A computed minibinder against a YdhG-like domain protein, one trial at a time

The target is a YdhG-like domain-containing protein from Alphaproteobacteria, and its sequence, perhaps one domain of a longer protein, is: MSDKTEYGNLADILAGKSDEHQQICNQLKTMILGIASDAQETVWVKQKIASYGVGPKKLTEHYVYIAPFKNHINLGFYRGALLDDSTGLLEGAGKQMRHMKLRHIDELDNAVIADLIVQAIKERTQALAIK

The binder is a minibinder of 94 residues, and its starting sequence is: MTEEEFKKFEDDAFDAVKAGDISRLAKALKEALGKDGDKAYEEFLKLPKSNPKEALKIILDIFYDAFEKSSMPEEMREKVFLEIDYNITLLDSN

In silico complex, binder last:
């Protein structure tokens, strides 16, 4: 079946989630677009990921994603291992990918989250710059 | 590795992890490497795998190394690593 039927928007992967979890995801999207108004959003419906990047190549050009799970929301960073996480909020055992788990709206420390997003955008912009 | 081959790997790995089928994941990794995967797959088969988490760690140790040594272009190899990282995250988030 075509991959195009697996694409959508953030609302498509939030169906059935609690109001609070939808609020978390919408606030995270607002923060991402507020920092990078030209971010390119791609939503993988099969994987339930809303992904943001400097260009359309999701794994190559994307820096941050929002993924709802049954009991929490992940704010994920494709190259999170490269970020300066001084407060120790990022988790993950993979080679590069890191995430934080968000369960309640009052867990969102906007300053810390915004700093991580800025770093992730800078990392991808610099890595993709042609010298 | 072509984009079609990457898409097949992506789907196969996702399905294997959702099913908890470590042998199926190892086979998907072997196939993604083509002939570069045969030695890595044989090594995986020889190792004792007493529980699923130990088996996953063995797969990661063997196959990350195999991908790093492969002739696969760096951009594609990075995509494969990110796909593997995503599947690890999926297991950890459940």

The binding site on the target combines greasy and charged surface. L59, I49, F69 and M97 offer nonpolar contact, Y65 and H99 add aromatic rings, and K46, K57, K58, K95, K101 and R79 make much of the surroundings positive. The starting binder meets it mainly with its last helix, helix 5. There, L82 rests against L59, Q96 and M97, Y86 lies against Q47, I49 and M97, T89 meets H99, and L90 meets F69. D85 hydrogen-bonds through its side chain to the backbone of K95, Q96 and M97. F6 and F14 on helix 1 reach L59 and K46, while E68 on helix 4 and E78 on helix 5 form salt bridges with K95 and R79. Both the structures and the verdicts on binding come from a structure prediction model's view of the interface; nothing here was measured in the lab.

Trial 1 makes the mutation N94D, in the loop at the binder's C-terminus. N94 only grazes the target's F69. The variant's predicted affinity for the target is higher than the starting design's, so it becomes the incumbent. D94 makes light contact with N71, H72 and R103, while the neighboring S93 gives up its hydrogen bond to N74. A negative charge near R103 is a plausible reason for the gain.

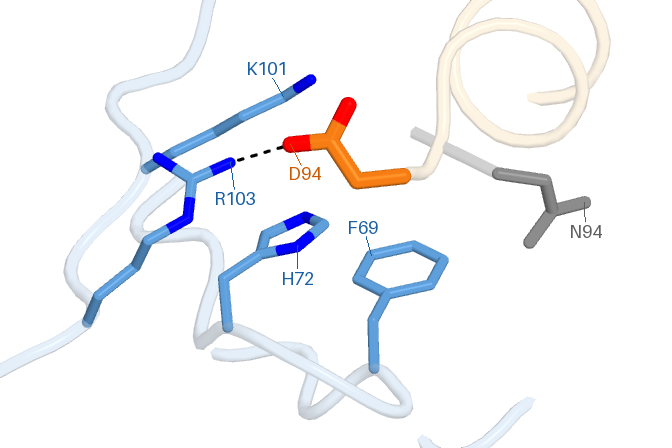
Close-up of N94D, with the old side chain in gray, the new one in orange and target residues F69, H72, K101 and R103 in blue. Each close-up shows one of several predicted models, with close polar atoms joined by dashes; the text counts only contacts that most of the models share.

Trial 2 makes the mutation I88P, on helix 5, where I88 lightly touches the target's A93. In silico, the variant's affinity declines sharply relative to the incumbent, which stays in place. The model gives no trustworthy placement for P88, so there are no new contacts to read. Proline fits poorly within a helix, and that is the likely problem.

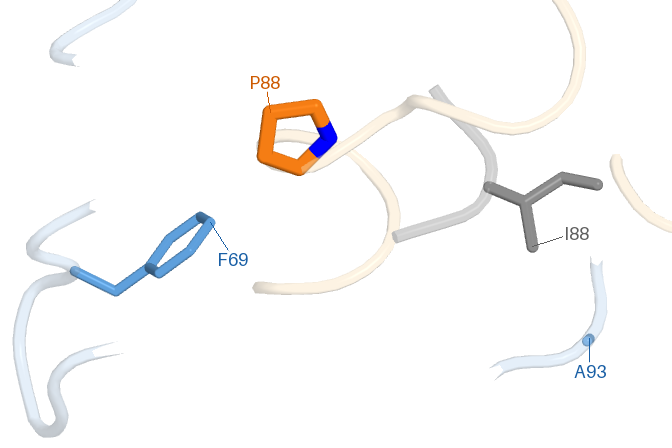
Close-up of I88P, laid onto the earlier design's pose, with target residues F69 and A93.

Trial 3 makes the mutation D85P, also on helix 5. D85 sits against G94 and M97, and its side chain hydrogen-bonds to the backbone of K95, Q96 and M97. Bearing this substitution, the binder is predicted to bind the target far less strongly, and the incumbent stays. P85 has no reliable pose. Proline cannot replace the carboxylate's hydrogen bonds and also tends to disrupt a helix; the trial cannot separate those two likely costs.

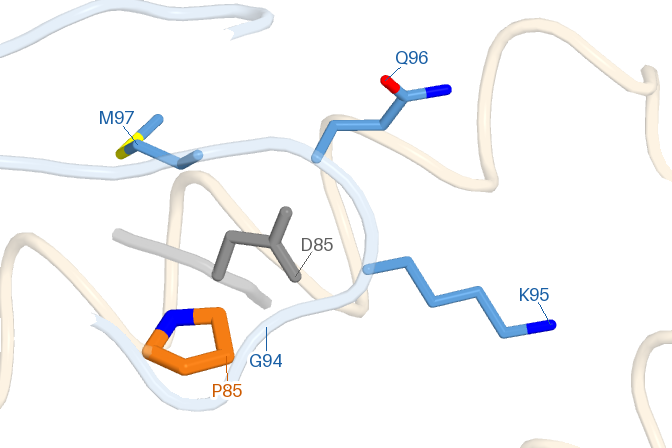
Close-up of D85P, laid onto the earlier design's pose, with target residues G94, K95, Q96 and M97.

Trial 4 makes the mutation L82H. On helix 5, L82 lies against the target's L59 and M97. The predicted effect is strongly affinity-reducing, and the incumbent stays. H82 keeps L59 and meets Y78 but loses M97; elsewhere Y86 gains Q47 and L90 loses F69. A more polar side chain probably suits this nonpolar contact less well than leucine.

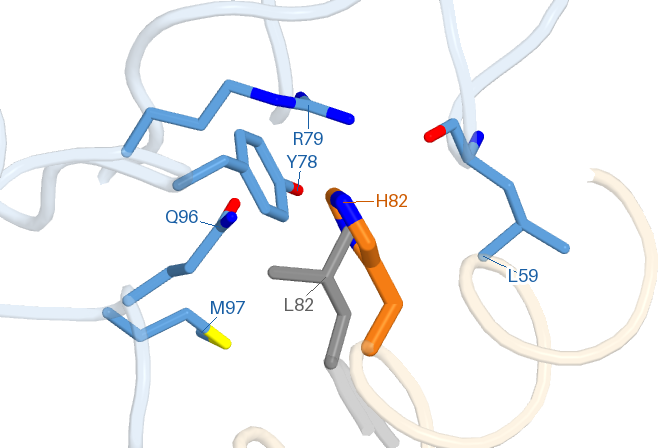
Close-up of L82H, with target residues L59, Y78, R79, Q96 and M97.

Trial 5 makes the mutation T89V, on helix 5, where T89 has slight contact with N74, M97 and H99. T89V is a predicted gain for binding and becomes the incumbent. V89 sits more firmly against H99, and Y86 picks up Y65 while losing a hydrogen bond to the backbone of Q47. Exchanging a hydroxyl for a methyl group makes the side chain more nonpolar, which may favor this contact.

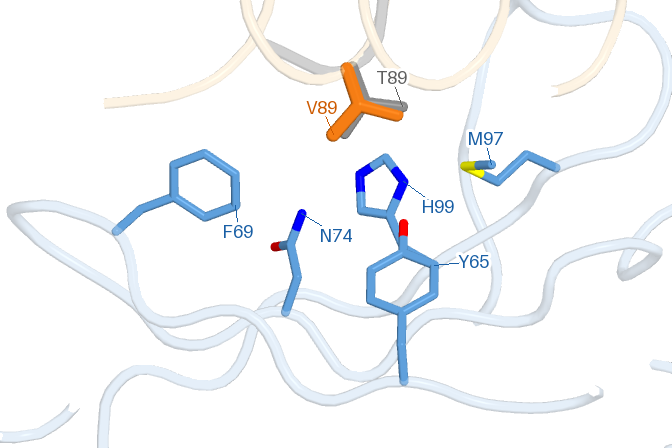
Close-up of T89V, with target residues Y65, F69, N74, M97 and H99.

Trial 6 combines L56M on helix 4 with K79E and I88H on helix 5. L56 has no lasting contact with the target, K79 rests on L59, and I88 lightly touches A93 and G94. In this model, the trio appears to leave the binder better at binding the target, and all three mutations are carried forward. M56 still makes no lasting contact. E79 meets T60 and hydrogen-bonds to both its side chain and its backbone, while H88 settles against A93 and G94. Elsewhere, D11 gains a salt bridge with K46, L82 regains M97, V89 reaches F69, and F6 loses L59. The gain belongs to the set, since no single mutation is isolated.

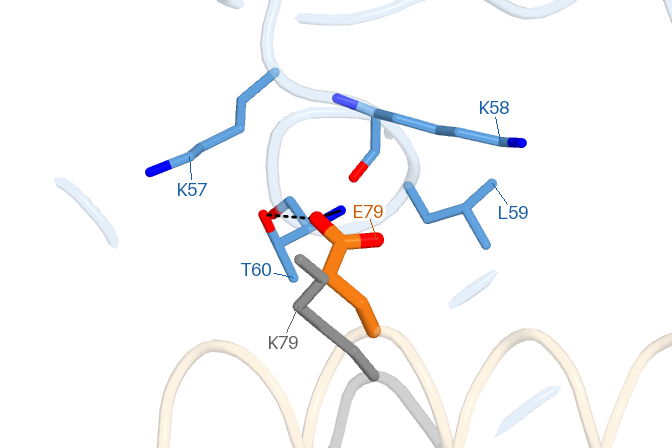
Close-up of K79E, with target residues K57, K58, L59 and T60.

Trial 7 makes the mutation Y86F, on helix 5. Y86 lies against the target's I49, Y65 and M97. The variant's predicted affinity is lower than the incumbent's, so the incumbent stays. F86 keeps I49 and M97 but loses Y65, and E79 loses its side-chain hydrogen bond to T60. The ring remains, so the missing hydroxyl probably matters here, although the contacts do not show how.

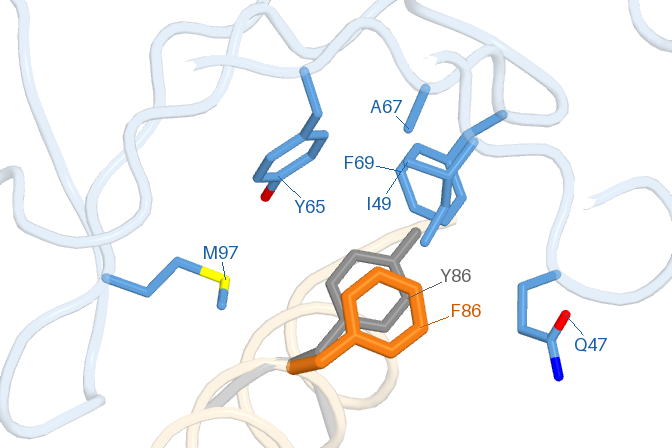
Close-up of Y86F, with target residues Q47, I49, Y65, A67, F69 and M97.

Trial 8 makes the mutation L47K, in a binder loop away from the target. L47 has no lasting target contact. In silico, the affinity falls far below the incumbent's, and the incumbent stays. K47 does not touch the target either, but D11 loses its salt bridge with K46, L82 loses M97, and V89 loses F69. The effect therefore looks indirect, and the contacts do not explain how it arises.

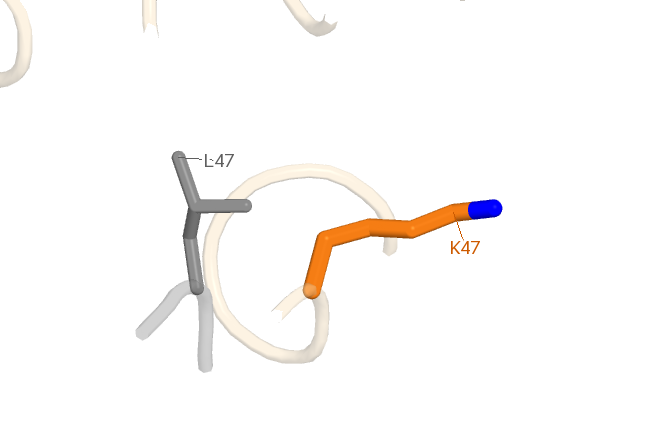
Close-up of L47K, where no target residue is close enough to be drawn.

Trial 9 combines Y64A on helix 4, V89A on helix 5 and D94E in the terminal loop. Y64 lies against K95, V89 against F69 and H99, and D94 against H72 with a salt bridge to R103. Bearing all three, the binder is predicted to bind the target far less strongly, and the incumbent stays. A64 and A89 keep only slight contacts, with K95 and with Y65 and H99 respectively, and E94 holds no lasting one. The smaller side chains at 64 and 89 and the lost charge pairing at 94 may all contribute, but the trial cannot apportion the damage.

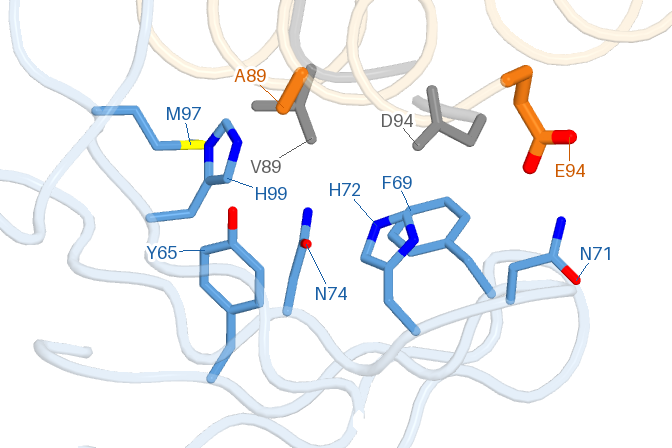
Close-up of D94E and V89A, with target residues Y65, F69, N71, H72, N74, M97 and H99.

Trial 10 makes the mutation E10D, on helix 1, where E10 forms a salt bridge with the target's K58. The predicted effect is affinity-reducing, and the incumbent stays. The shorter D10 loses that pairing and only brushes Q47. E79 and E83 both gain contact with L59, while V89 loses F69. With several contacts shifting, the lost salt bridge is a candidate cause rather than an established one.

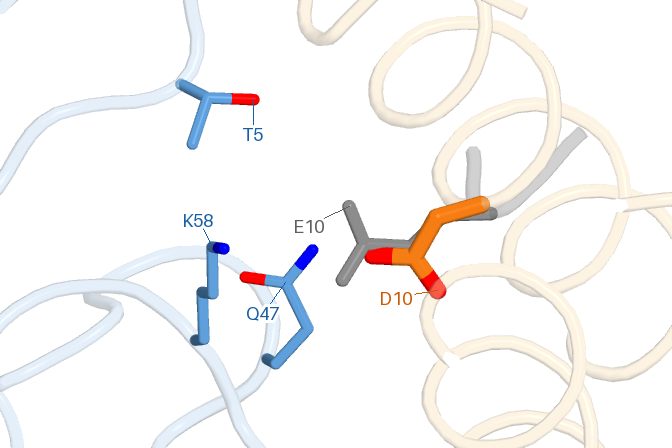
Close-up of E10D, with target residues T5, Q47 and K58.

Trial 11 makes the mutation E75L, on helix 5, where E75 forms a salt bridge with the target's K57. E75L is a large predicted loss for binding, and the incumbent stays. L75 has no dependable pose. Leucine cannot pair with the lysine's charge, which may be part of the cost.

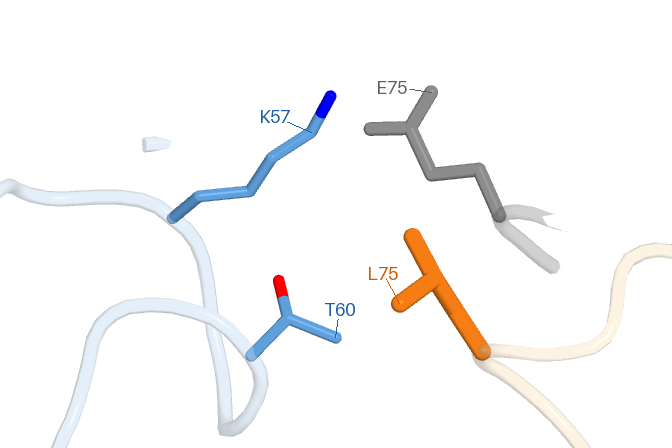
Close-up of E75L, laid onto the earlier design's pose, with target residues K57 and T60.

Trial 12 makes the mutation F81L, on helix 5. F81 has only slight contact with the target's Q96. In this model, the change appears to leave the binder better at binding the target, and it becomes the incumbent. L81 touches Q96 just as lightly. The differences lie elsewhere: F6 and E79 gain L59, Y64 gains a hydrogen bond to Q96, E79 loses its side-chain hydrogen bond to T60, and L82 loses Y78. The direct contact does not explain the gain; the smaller side chain may allow a better arrangement around it.

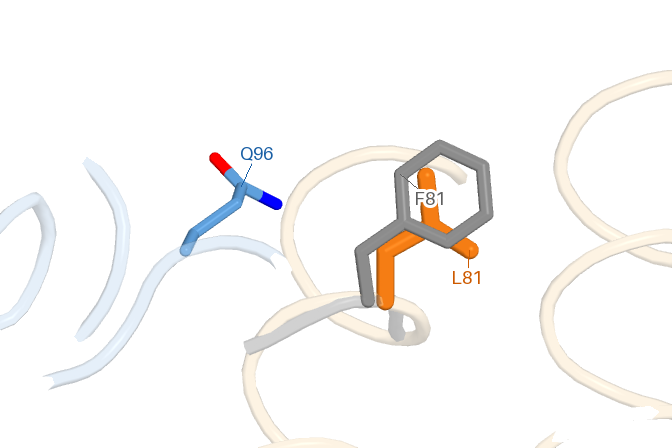
Close-up of F81L, with target residue Q96.

Trial 13 combines D11W on helix 1 with L82K and V89H on helix 5. D11 forms a salt bridge with K46, L82 lies against L59, R79, Q96 and M97, and V89 meets H99. The variant's predicted affinity is far lower than the incumbent's, which stays. None of the three new residues has a reliable pose. L82K places a positive charge near R79 and D11W removes a negative one near K46, both plausible costs, but their shares are unknown.

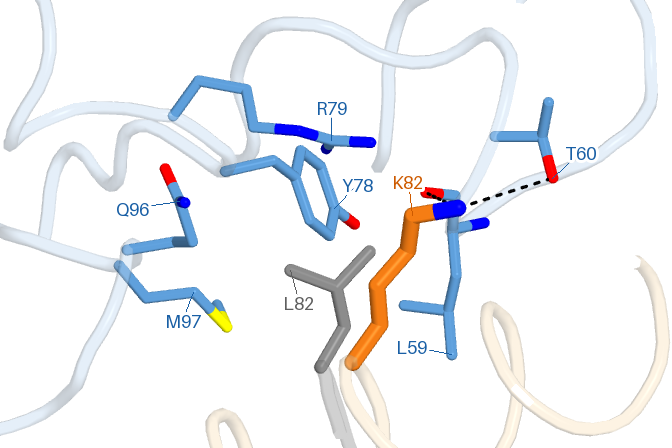
Close-up of L82K, with target residues L59, T60, Y78, R79, Q96 and M97.

Trial 14 combines D15L on helix 1 with E79F and E83R on helix 5. D15 forms a salt bridge with K46, E79 rests on L59 and T60, and E83 lightly touches L59. In silico, the affinity declines relative to the incumbent, which stays. L15 has no lasting target contact, F79 keeps L59 but not T60, and R83 gains firmer contact with L59. L82 adds T60 and Y78, while F6 loses L59 and F14 loses K46. Losing the charge pairing with K46 may hurt, but the trial does not isolate it.

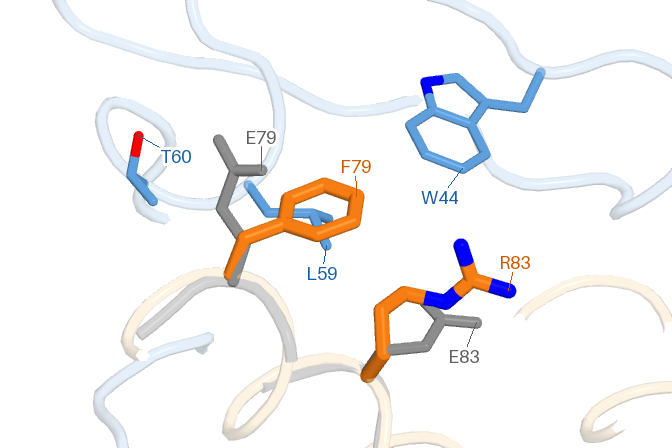
Close-up of E79F and E83R, with target residues W44, L59 and T60.

Trial 15 makes the mutation L82A, at the helix 5 position that lies against the target's L59, R79, Q96 and M97. Bearing it, the binder is predicted to bind the target far less strongly, and the incumbent stays. A82 retains only L59. E78 loses T60 and its salt bridge with R79, and Y64 loses its hydrogen bond to Q96, though D94 gains H72. Alanine is probably too small to fill leucine's place.

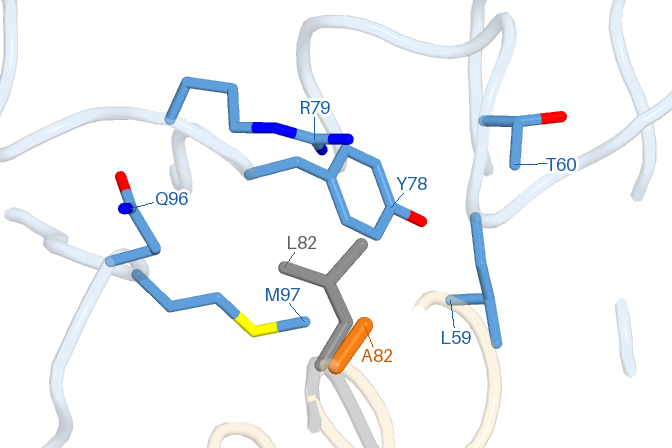
Close-up of L82A, with target residues L59, T60, Y78, R79, Q96 and M97.

Trial 16 makes the mutation E79R, on helix 5, where E79 rests on L59 and T60. The predicted effect is affinity-neutral, and the incumbent stays. R79 of the binder keeps L59 but loses T60, as does E78. Reversing the charge costs little overall, so a negative charge at 79 does not seem essential.

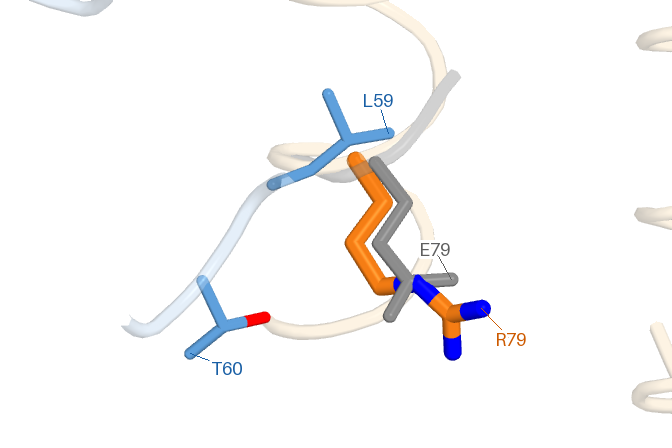
Close-up of E79R, with target residues L59 and T60.

Trial 17 makes the mutation E10R, at the helix 1 position that pairs with the target's K58. E10R is predicted to be binding-neutral, and the incumbent stays. R10 gives up the salt bridge for slight contact with W44 and Q47. D11 exchanges its salt bridge with K46 for a hydrogen bond to Q47, and L82 gains T60, while F6 loses L59 and E78 loses T60. Losing the K58 pairing is evidently not enough, by itself, to lower the prediction.

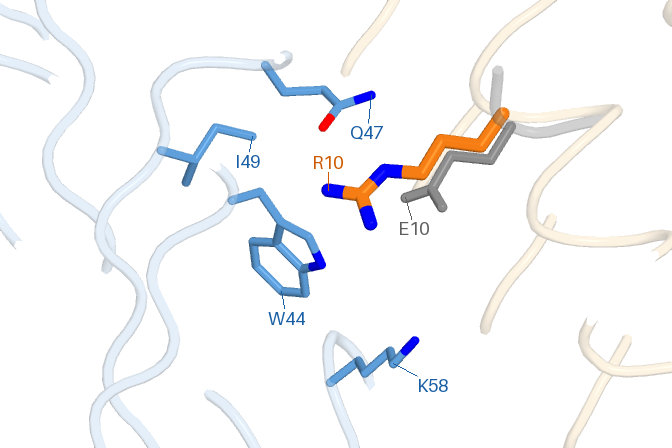
Close-up of E10R, with target residues W44, Q47, I49 and K58.

Trial 18 combines E78K, Y86F and V89E, all on helix 5. E78 meets T60 and forms a salt bridge with R79, Y86 lies against I49, Y65 and M97, and V89 meets H99. In this model, the trio appears to leave the binder no better or worse at binding the target, and the incumbent stays. K78 only grazes T60, F86 exchanges Y65 for Q47, and E89 hydrogen-bonds to Y65 and H99 while also touching M97. E79 gains K58 and hydrogen bonds to the backbone of L59 and T60, while F6 loses L59 and the salt bridges from E10 to K58 and E75 to K57 disappear. The new polar contacts may offset the losses.

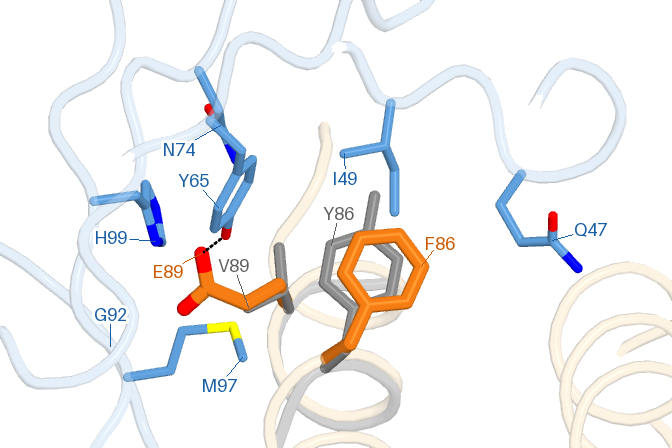
Close-up of V89E and Y86F, with target residues Q47, I49, Y65, N74, G92, M97 and H99.

Trial 19 combines F14Y on helix 1, D61W on helix 4 and E78L on helix 5. F14 lies against K46 and Q47, D61 has no lasting target contact, and E78 meets T60 and pairs with R79. The variant's predicted affinity is lower than the incumbent's, which stays. Y14 keeps its contacts and adds a hydrogen bond to the backbone of K46, W61 hydrogen-bonds to the backbone of A93, and L78 only grazes T60. The changes at F6, E10, E75 and E79 match those in trial 18, so they do not explain the lower result by themselves. No single mutation can be blamed.

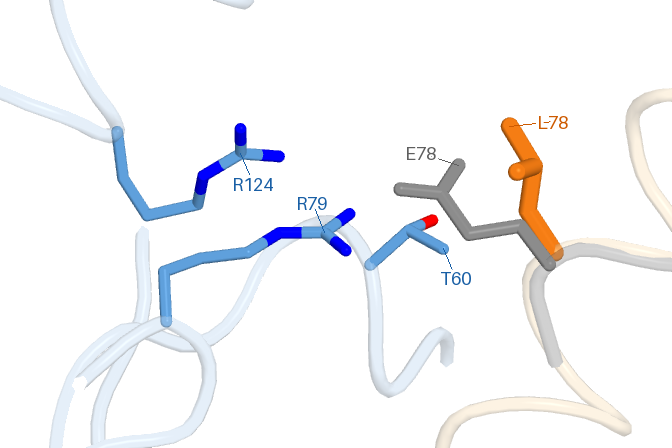
Close-up of E78L, with target residues T60, R79 and R124.

The best design overall is therefore the one from trial 12, carrying N94D, T89V, L56M, K79E, I88H and F81L. Its predicted binding is far stronger than the starting design's, and its modelled interface is confident. Its sequence is: MTEEEFKKFEDDAFDAVKAGDISRLAKALKEALGKDGDKAYEEFLKLPKSNPKEAMKIILDIFYDAFEKSSMPEEMREEVLLEIDYNHVLLDSD

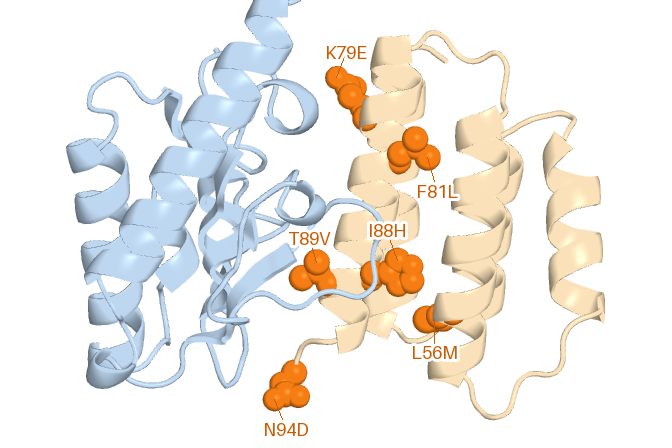
The whole final complex, with the target in pale blue, the binder in pale orange and the side chains that differ from the start as orange spheres.

For this target, the predictions favor a binder whose last helix carries a nonpolar core with acids placed around it. The clearest requirement is leucine at 82, against L59, Q96 and M97: alanine and histidine each cost a great deal alone, and lysine appeared in a failing trio. Valine at 89 is favored over threonine beside H99. Alanine and histidine there appeared only in weaker combinations, while glutamate was tolerated in one. Tyrosine at 86 is the safer choice, since phenylalanine alone weakened the prediction, although it passed without net cost in trial 18.

D85 offers hydrogen bonds to the backbone of K95, Q96 and M97 and is worth keeping, though only proline was tried there. Proline is best avoided at both 85 and 88. Aspartate at 94 is favored over asparagine, and acids at 11, 15 and 75 suit the nearby lysines K46 and K57. Of these three, only 75 was tested alone, where leucine did badly. Not every charge pair is indispensable: at 10, arginine matched glutamate while aspartate did worse, and at 79 arginine matched glutamate.

Finally, residues with little or no target contact still matter. Leucine is favored at 81, and lysine is disfavored at 47, even though neither result is explained by direct contact with the target.